Design review of a minibinder against a Bet v I/Major latex protein domain

A tyrosine on one of the target's helices was the most distinctive residue of this site, offering a broad aromatic ring beside a β-strand with backbone groups free to pair. The target was a Bet v I/Major latex protein domain-containing protein from the indigoferoid/millettioid clade, possibly a single domain of it, and the binder was a 67-residue minibinder. All structures and binding outcomes described here came from computational prediction, and none was measured.

Target sequence: MTLAGKISIEIGVHATAAKWFTLYTRKLYHVQNLTDRIHGVKLHHGHDWHLNESIKQWTYTIEGKVIRCHESVESVDEANKRIIYKLFNGDIDHQFKIFKLIFQAIEGDGSAVIKWTIEYERVDEEVDPPYGYIECLHKCTRDIDDSLLKE

Starting binder sequence: MSEEEIEEVLERLGGDITITMELVAYIIEILKSGELTEEQRAKLQKFVNSFKRVFGVDEEEVLEEEQ

A model of the two together, with the target as the first chain:
Amino acid sequence: MTLAGKISIEIGVHATAAKWFTLYTRKLYHVQNLTDRIHGVKLHHGHDWHLNESIKQWTYTIEGKVIRCHESVESVDEANKRIIYKLFNGDIDHQFKIFKLIFQAIEGDGSAVIKWTIEYERVDEEVDPPYGYIECLHKCTRDIDDSLLKE
Amino acid sequence: MSEEEIEEVLERLGGDITITMELVAYIIEILKSGELTEEQRAKLQKFVNSFKRVFGVDEEEVLEEEQ
């Protein structure tokens, strides 16, 4: 059985792809205020939230359990509105050797699609694929879209 | 539903997948009509439990709409 996998979901949203991309590239610290699944985020290392060397610590809920991990940006592709995050340390290391979270905002006609992809490697075969993370991302994306429409 | 088809679904769920309503509905159908081992049933049930709320439906509603 392979321990590596890739799981994705596409979510139709009403805010524009540009608004979504701006939130994640320039206003990341606001995300903790937009959904009840995220309990907090803080800089763990570095002084700028959006530089690749900066490390953030996130606290959030997956399947009813409070989870903490570190996150850093691996790459930003402004032309495609795509961001690759690495999640590591904390509770992530107990389940996953590799956990990459890929955000992409895809512009539509007056609306957008948010695509989330998780590329992962499980620590062993008893760890399930990260279904709970995809569920959490879906919930968070719906909440964030509602908030972006109200601003 | 053949045993080979069930094993292909299980292998897909452990590899590269895109989560869609159609995939969730298909797996719900397997749970209701497939000849499954306890292990196979548990894996498919975990998948469905994770995603049924994503599409705003429960297991019975999805299957009824496809009939």
């Amino acid at each position: 059985m392979t321990l590596a996998g890739k799981i994705s979901i596409e979510i139709g949203v009403h805010a524009t792809a540009a608004k979504w991309f701006t939130l994640y590239t320039r206003k990341l610290y606001h995300v903790q205020n937009l959904t009840d699944r995220i309990h907090g985020v803080k800089l763990h290392h570095g002084h700028d939230w959006h530089l690749n060397e900066s490390i953030k610590q996130w606290t959030y809920t997956i399947e009813g359990k409070v989870i903490r991990c570190h996150e850093s940006v691996e790459s930003v592709d402004e032309a495609n509105k795509r961001i690759i995050y690495k999640l590591f340390n904390g509770d992530i290391d107990h389940q996953f050797k590799i956990f990459k979270l890929i955000f992409q905002a895809i512009e539509g006609d007056g609306s957008a699609v948010i695509k989330w992809t998780i590329e992962y490697e499980r620590v062993d075969e008893e760890v399930d694929p990260p279904y709970g993370y995809i569920e959490c991302l879906h919930k968070c994306t719906r909440d964030i879209d509602d908030s972006l429409l109200k601003e | 539903m053949s045993e080979e088809e069930i094993e292909e679904v299980l292998e897909r769920l452990g590899g590269d997948i895109t989560i869609t309503m159609e995939l969730v509905a298909y797996i719900i159908e397997i749970l209701k009509s497939g000849e499954l081992t306890e292990e196979q049933r548990a894996k498919l049930q975990k998948f469905v439990n994770s995603f049924k709320r994503v599409f705003g439906v429960d297991e019975e509603e999805v299957l009824e709409e496809e009939q």

The starting design engaged both features. Binder G15, I17 and I19 made backbone hydrogen bonds with target K6 and S8, while the two isoleucines lay against target I7, and I19 also against I9. On the binder's third helix, F47, S50 and F51 gathered around the tyrosine, target Y131. Binder K46 formed a salt bridge with target D128, and binder V54 reached target E135 and H138. Each variant carried one binder substitution and was compared with the incumbent, the best design up to that point.

I17→V probably made no difference to binding. On the binder's strand, valine kept isoleucine's backbone hydrogen bonds to target K6 and S8 and its contact with I7. Both residues are β-branched and suit a strand, so the missing carbon seemed dispensable. The starting design remained the incumbent.

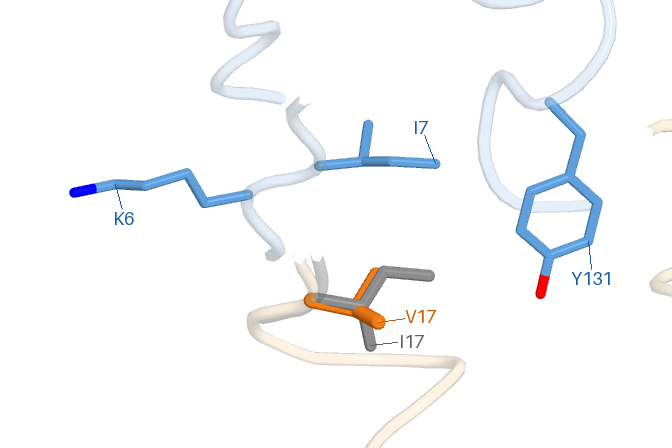
I17→V with target K6, I7 and Y131; in the close-ups the old side chain is gray, the new one orange and the target's residues blue. These views use one predicted model apiece and draw its polar contacts as dashes; only those that persist from model to model count as bonds in the text.

V54→I likely made the binder tighter than the incumbent. This third-helix position still rested against target E135 and H138, though its backbone hydrogen bond to H138 disappeared, as did the bonds from binder L13 to target Y131 and binder T18 to target S8. The longer side chain may have covered the glutamate's carbon stem and the histidine ring more fully, but the contacts alone did not explain the gain. I54 was carried forward.

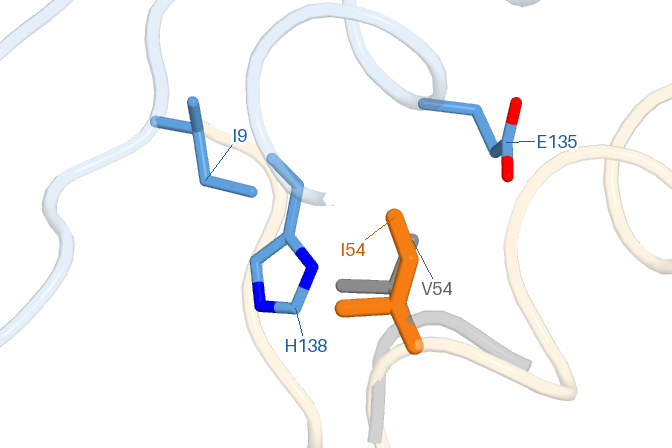
V54→I with target I9, E135 and H138.

Scoring S50→H suggested much poorer binding to the target. Serine had sat against target Y131 from the third helix, whereas the histidine variant could not be placed reliably on the target. A plausible reading was that an imidazole ring needed more room than the tyrosine left. S50 stayed.

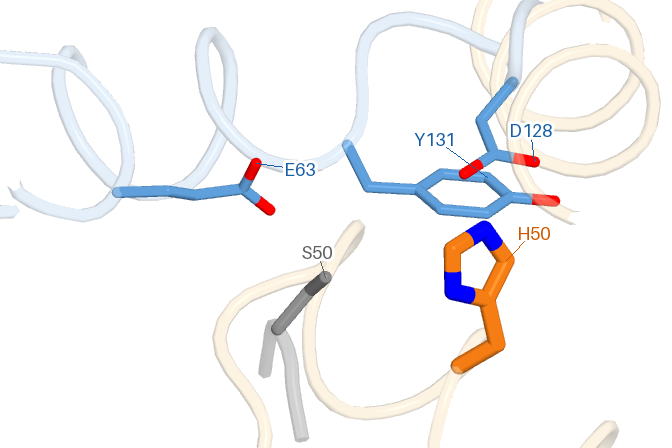
S50→H laid onto the earlier design's pose, with target E63, D128 and Y131.

Next to the incumbent, the I17→F variant was predicted to bind about equally well. Phenylalanine preserved the strand pairing and the contact with target I7, and extended to Y131. Elsewhere, binder K43 met target M1 and binder I54 met target I9. The position evidently had room for a ring, but the added contacts brought no clear benefit, and the substitution was not kept.

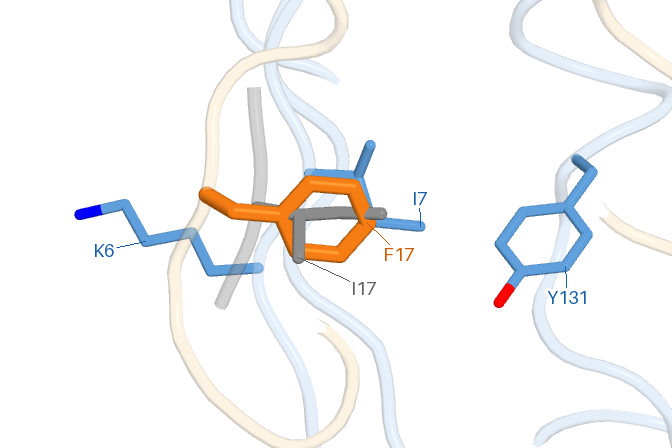
I17→F with target K6, I7 and Y131.

For F51→Y, predicted affinity worsened sharply. Phenylalanine had lain against target Y131 and I134, and tyrosine did the same while adding a hydrogen bond to the backbone of Y131. The hydroxyl lengthens the side chain and is costly to remove from water, which may have outweighed the new bond. F51 was retained.

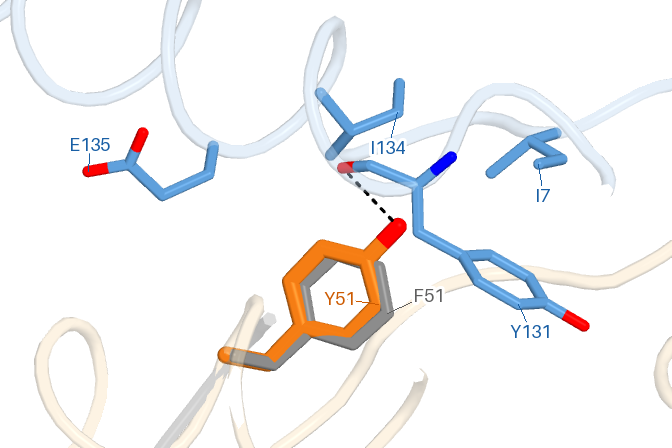
F51→Y with target I7, Y131, I134 and E135.

F47→H probably impaired binding severely. The phenylalanine's nonpolar contact with target Y131 gave way to a hydrogen bond. Binder I19 and I54 moved into contact with Y131, and I54 also with I134, but binder G15 lost its backbone bond to target K6, I19 left target I9, and K46 no longer lay against D128. The smaller, polar ring appeared to be a poor replacement for phenylalanine's broad face, and it was dropped.

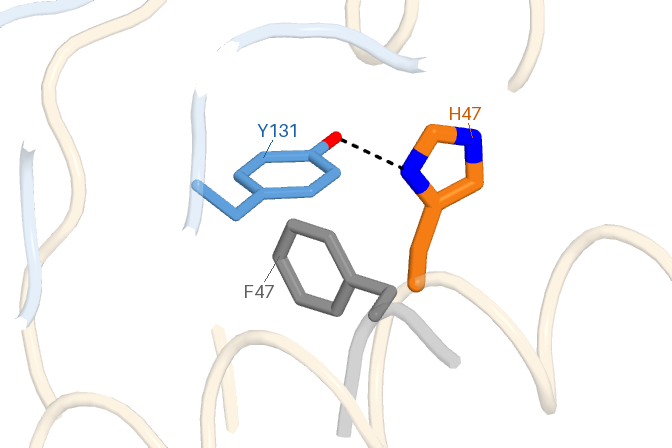
F47→H with target Y131.

F51→R likely made the binder far looser than the incumbent. Phenylalanine had covered target Y131 and I134, but with arginine the modelled binding mode was too uncertain to interpret. A long, charged side chain presumably suited this largely nonpolar patch badly, even with target E135 nearby. The incumbent stood.

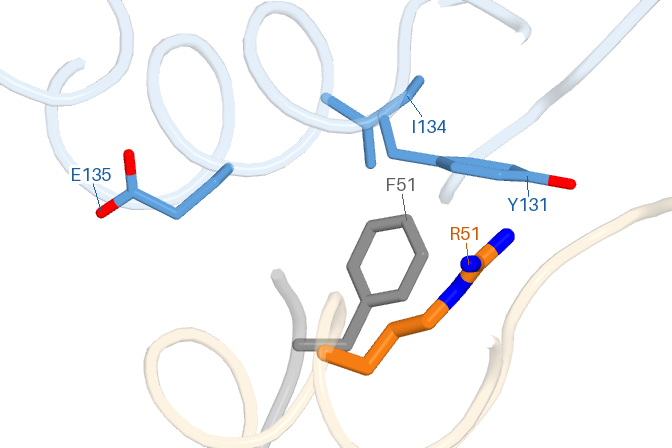
F51→R with target Y131, I134 and E135.

Scoring I19→W pointed to much weaker binding. In the loop just past the binder's strand, isoleucine had touched target I7 and I9 and paired its backbone with S8. The tryptophan variant yielded no dependable complex, possibly because the indole was too bulky to fit while the backbones stayed close enough to pair. It was set aside.

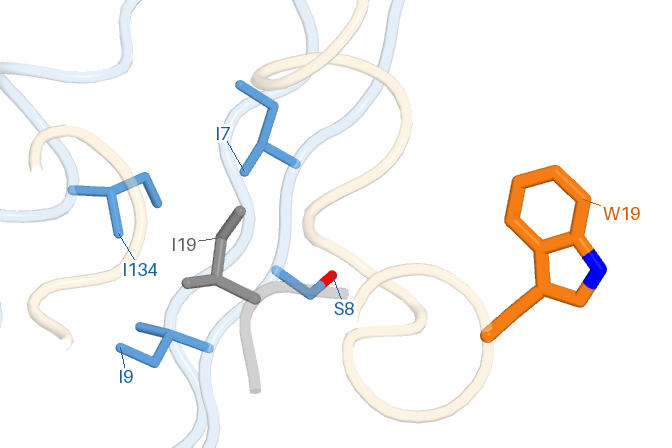
I19→W laid onto the earlier design's pose, with target I7, S8, I9 and I134.

Next to the incumbent, the I19→V variant was expected to bind better. Valine gave up the contact with target I9 but held on to I7 and the backbone bond with S8. A shorter branched side chain may have settled more comfortably against the target's strand. V19 joined I54 in the new incumbent.

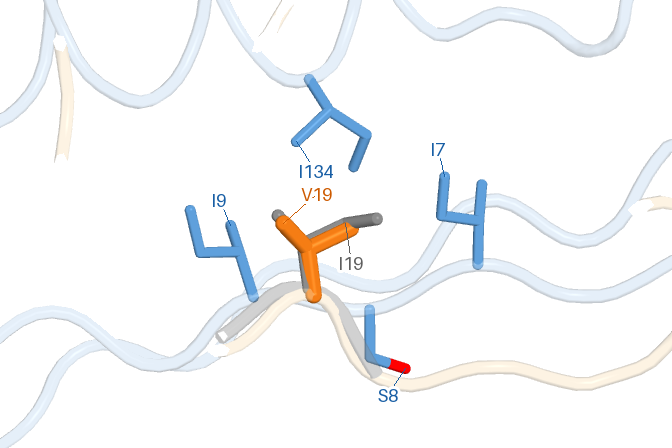
I19→V with target I7, S8, I9 and I134.

With V19→A, computed affinity fell steeply. Valine had provided the contact with target I7 alongside the backbone bond to S8, and with alanine no trustworthy placement emerged. A lone methyl group probably covered too little of I7 and gave less support to an extended backbone. Taken with tryptophan and isoleucine, this suggested a narrow size preference centred on valine, which stayed.

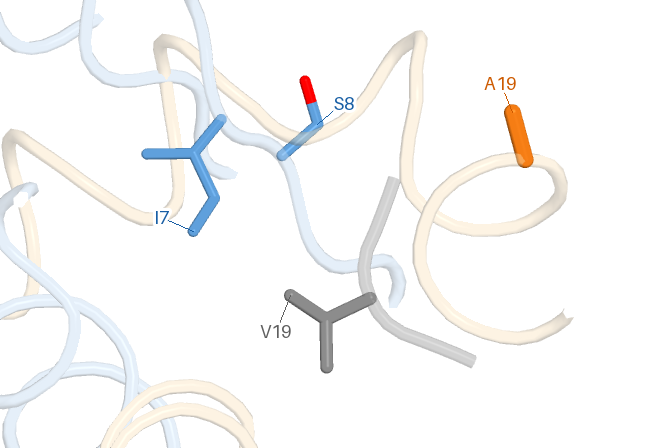
V19→A laid onto the earlier design's pose, with target I7 and S8.

S50→H, now made with V19 in place, probably weakened binding greatly. Serine's contact with target Y131 was again exchanged for an unresolved binding mode. Shortening residue 19 had apparently done nothing to accommodate histidine here, and the incumbent was unchanged.

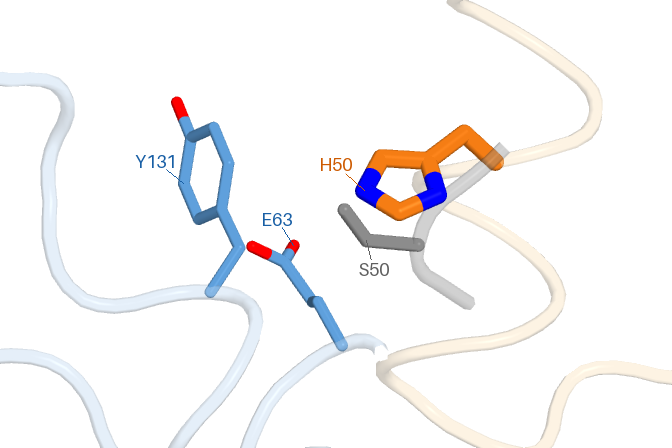
S50→H laid onto the earlier design's pose, with target E63 and Y131.

F51→H likely left the binder neither tighter nor looser. Histidine kept phenylalanine's contacts with target Y131 and I134 and hydrogen-bonded to the backbone of Y131, while binder V19 gained a contact with I134. Tyrosine had made a bond to the same backbone and fared badly, so polarity alone could not explain that loss. A compact ring may have formed the bond without crowding, although the two were tried in different incumbents. F51 remained.

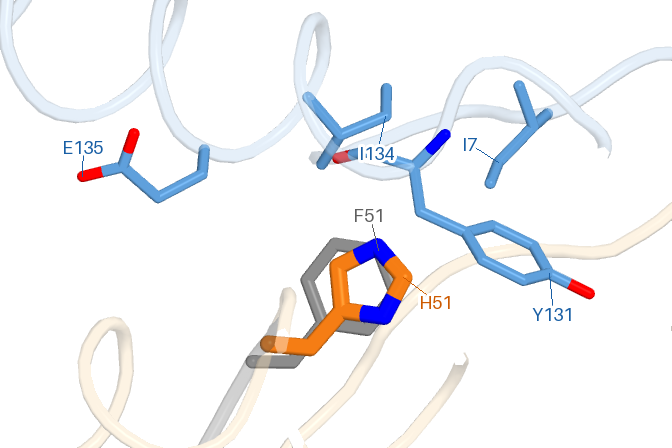
F51→H with target I7, Y131, I134 and E135.

Scoring F47→L indicated far poorer binding. Leucine still touched target Y131, and contacts appeared between binder T18 and target S8, V19 and I9, and I54 and I134, while binder K46 stopped resting against D128. Histidine had caused that same loss at K46. Since neither a polar ring nor an aliphatic side chain served, the position seemed to need a surface that was both flat and nonpolar, and F47 stayed.

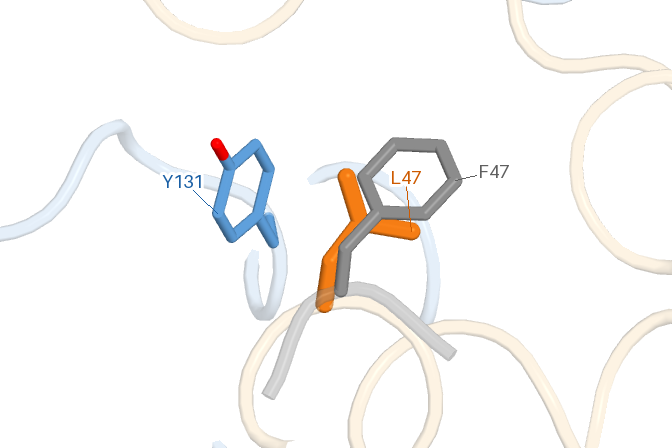
F47→L with target Y131.

Next to an incumbent that now held V19 and I54, the I17→V variant was predicted to bind better. Valine retained the backbone bonds to target K6 and S8 and the contact with I7, while binder D16 lost its hydrogen bond to the backbone of K6. These contacts did not account for the gain. The substitution had been neutral in the starting design, so its value may have depended on the intervening changes. V17 was carried forward.

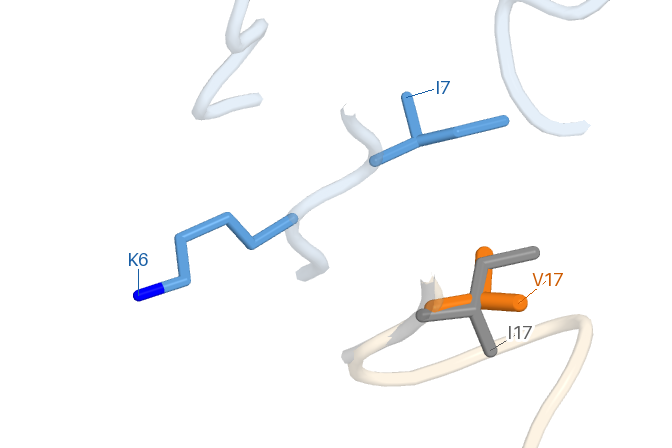
I17→V with target K6 and I7.

For S50→H, made with V17 also present, predicted affinity dropped heavily. Serine had still been lying against target Y131, and histidine once more left the binder without a credible position. The same result in different backgrounds supported the inference of a local shortage of space. S50 was kept.

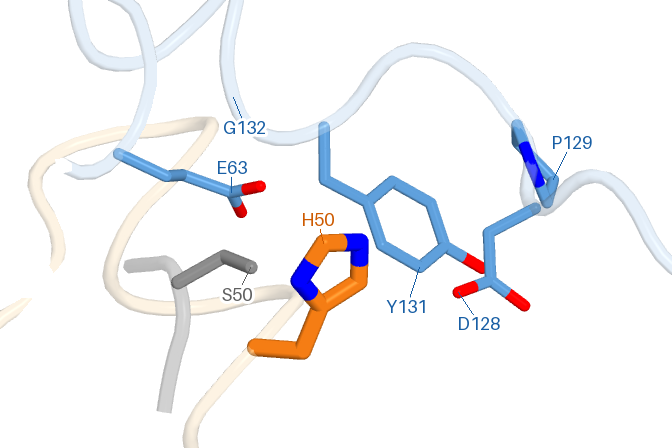
S50→H laid onto the earlier design's pose, with target E63, D128, P129, Y131 and G132.

F51→Y probably impaired binding, though by less than it had earlier. Phenylalanine by now touched target E135 as well as Y131 and I134. Tyrosine kept these contacts and again bonded to the backbone of Y131, and binder D16 regained its bond to the backbone of target K6. The added hydrogen bonds apparently did not repay the cost of fitting the longer ring, and the incumbent held.

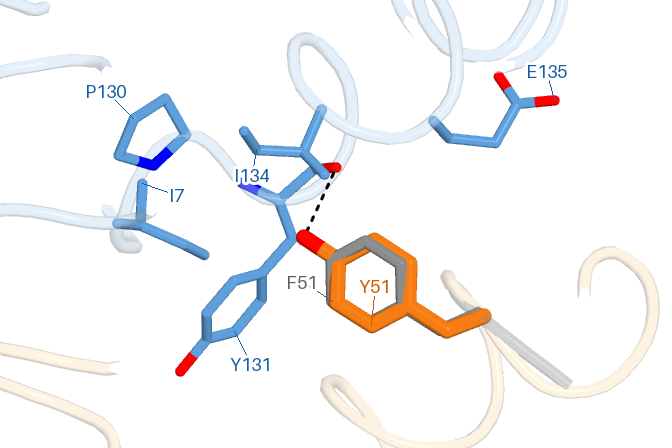
F51→Y with target I7, P130, Y131, I134 and E135.

The best design overall was I17→V + I19→V + V54→I. It was predicted to bind far better than the starting design, and its interface was modelled with confidence.

Final binder sequence: MSEEEIEEVLERLGGDVTVTMELVAYIIEILKSGELTEEQRAKLQKFVNSFKRIFGVDEEEVLEEEQ

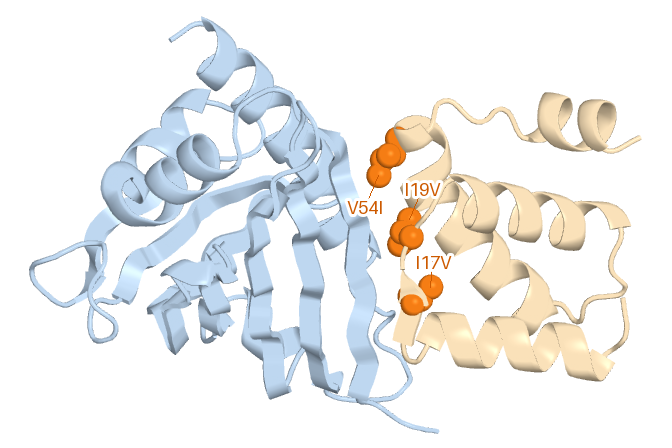
The whole final complex, with the target pale blue, the binder pale orange and the side chains that differ from the start as orange spheres.

Against this target, the predictions favored a binder that paired its backbone with target K6 and S8 through positions 15, 17 and 19 and covered target I7 with compact, branched side chains. Valine did best at binder positions 17 and 19. Position 17 also tolerated phenylalanine, whereas 19 accepted neither tryptophan nor alanine. Binder D16 against target K6, T18 bonded to target S8 and the salt bridge from K46 to target D128 were part of the final interface but were never varied.

Around target Y131, the predictions favored phenylalanine at binder position 47, a small serine at 50 and a ring of modest size at 51, either phenylalanine or histidine. Isoleucine was preferred to valine at 54, against target E135 and H138. The substitutions to avoid were histidine or leucine at 47, histidine at 50, and tyrosine or arginine at 51. Side-chain size and shape appeared to be a better guide to predicted binding than added hydrogen bonds.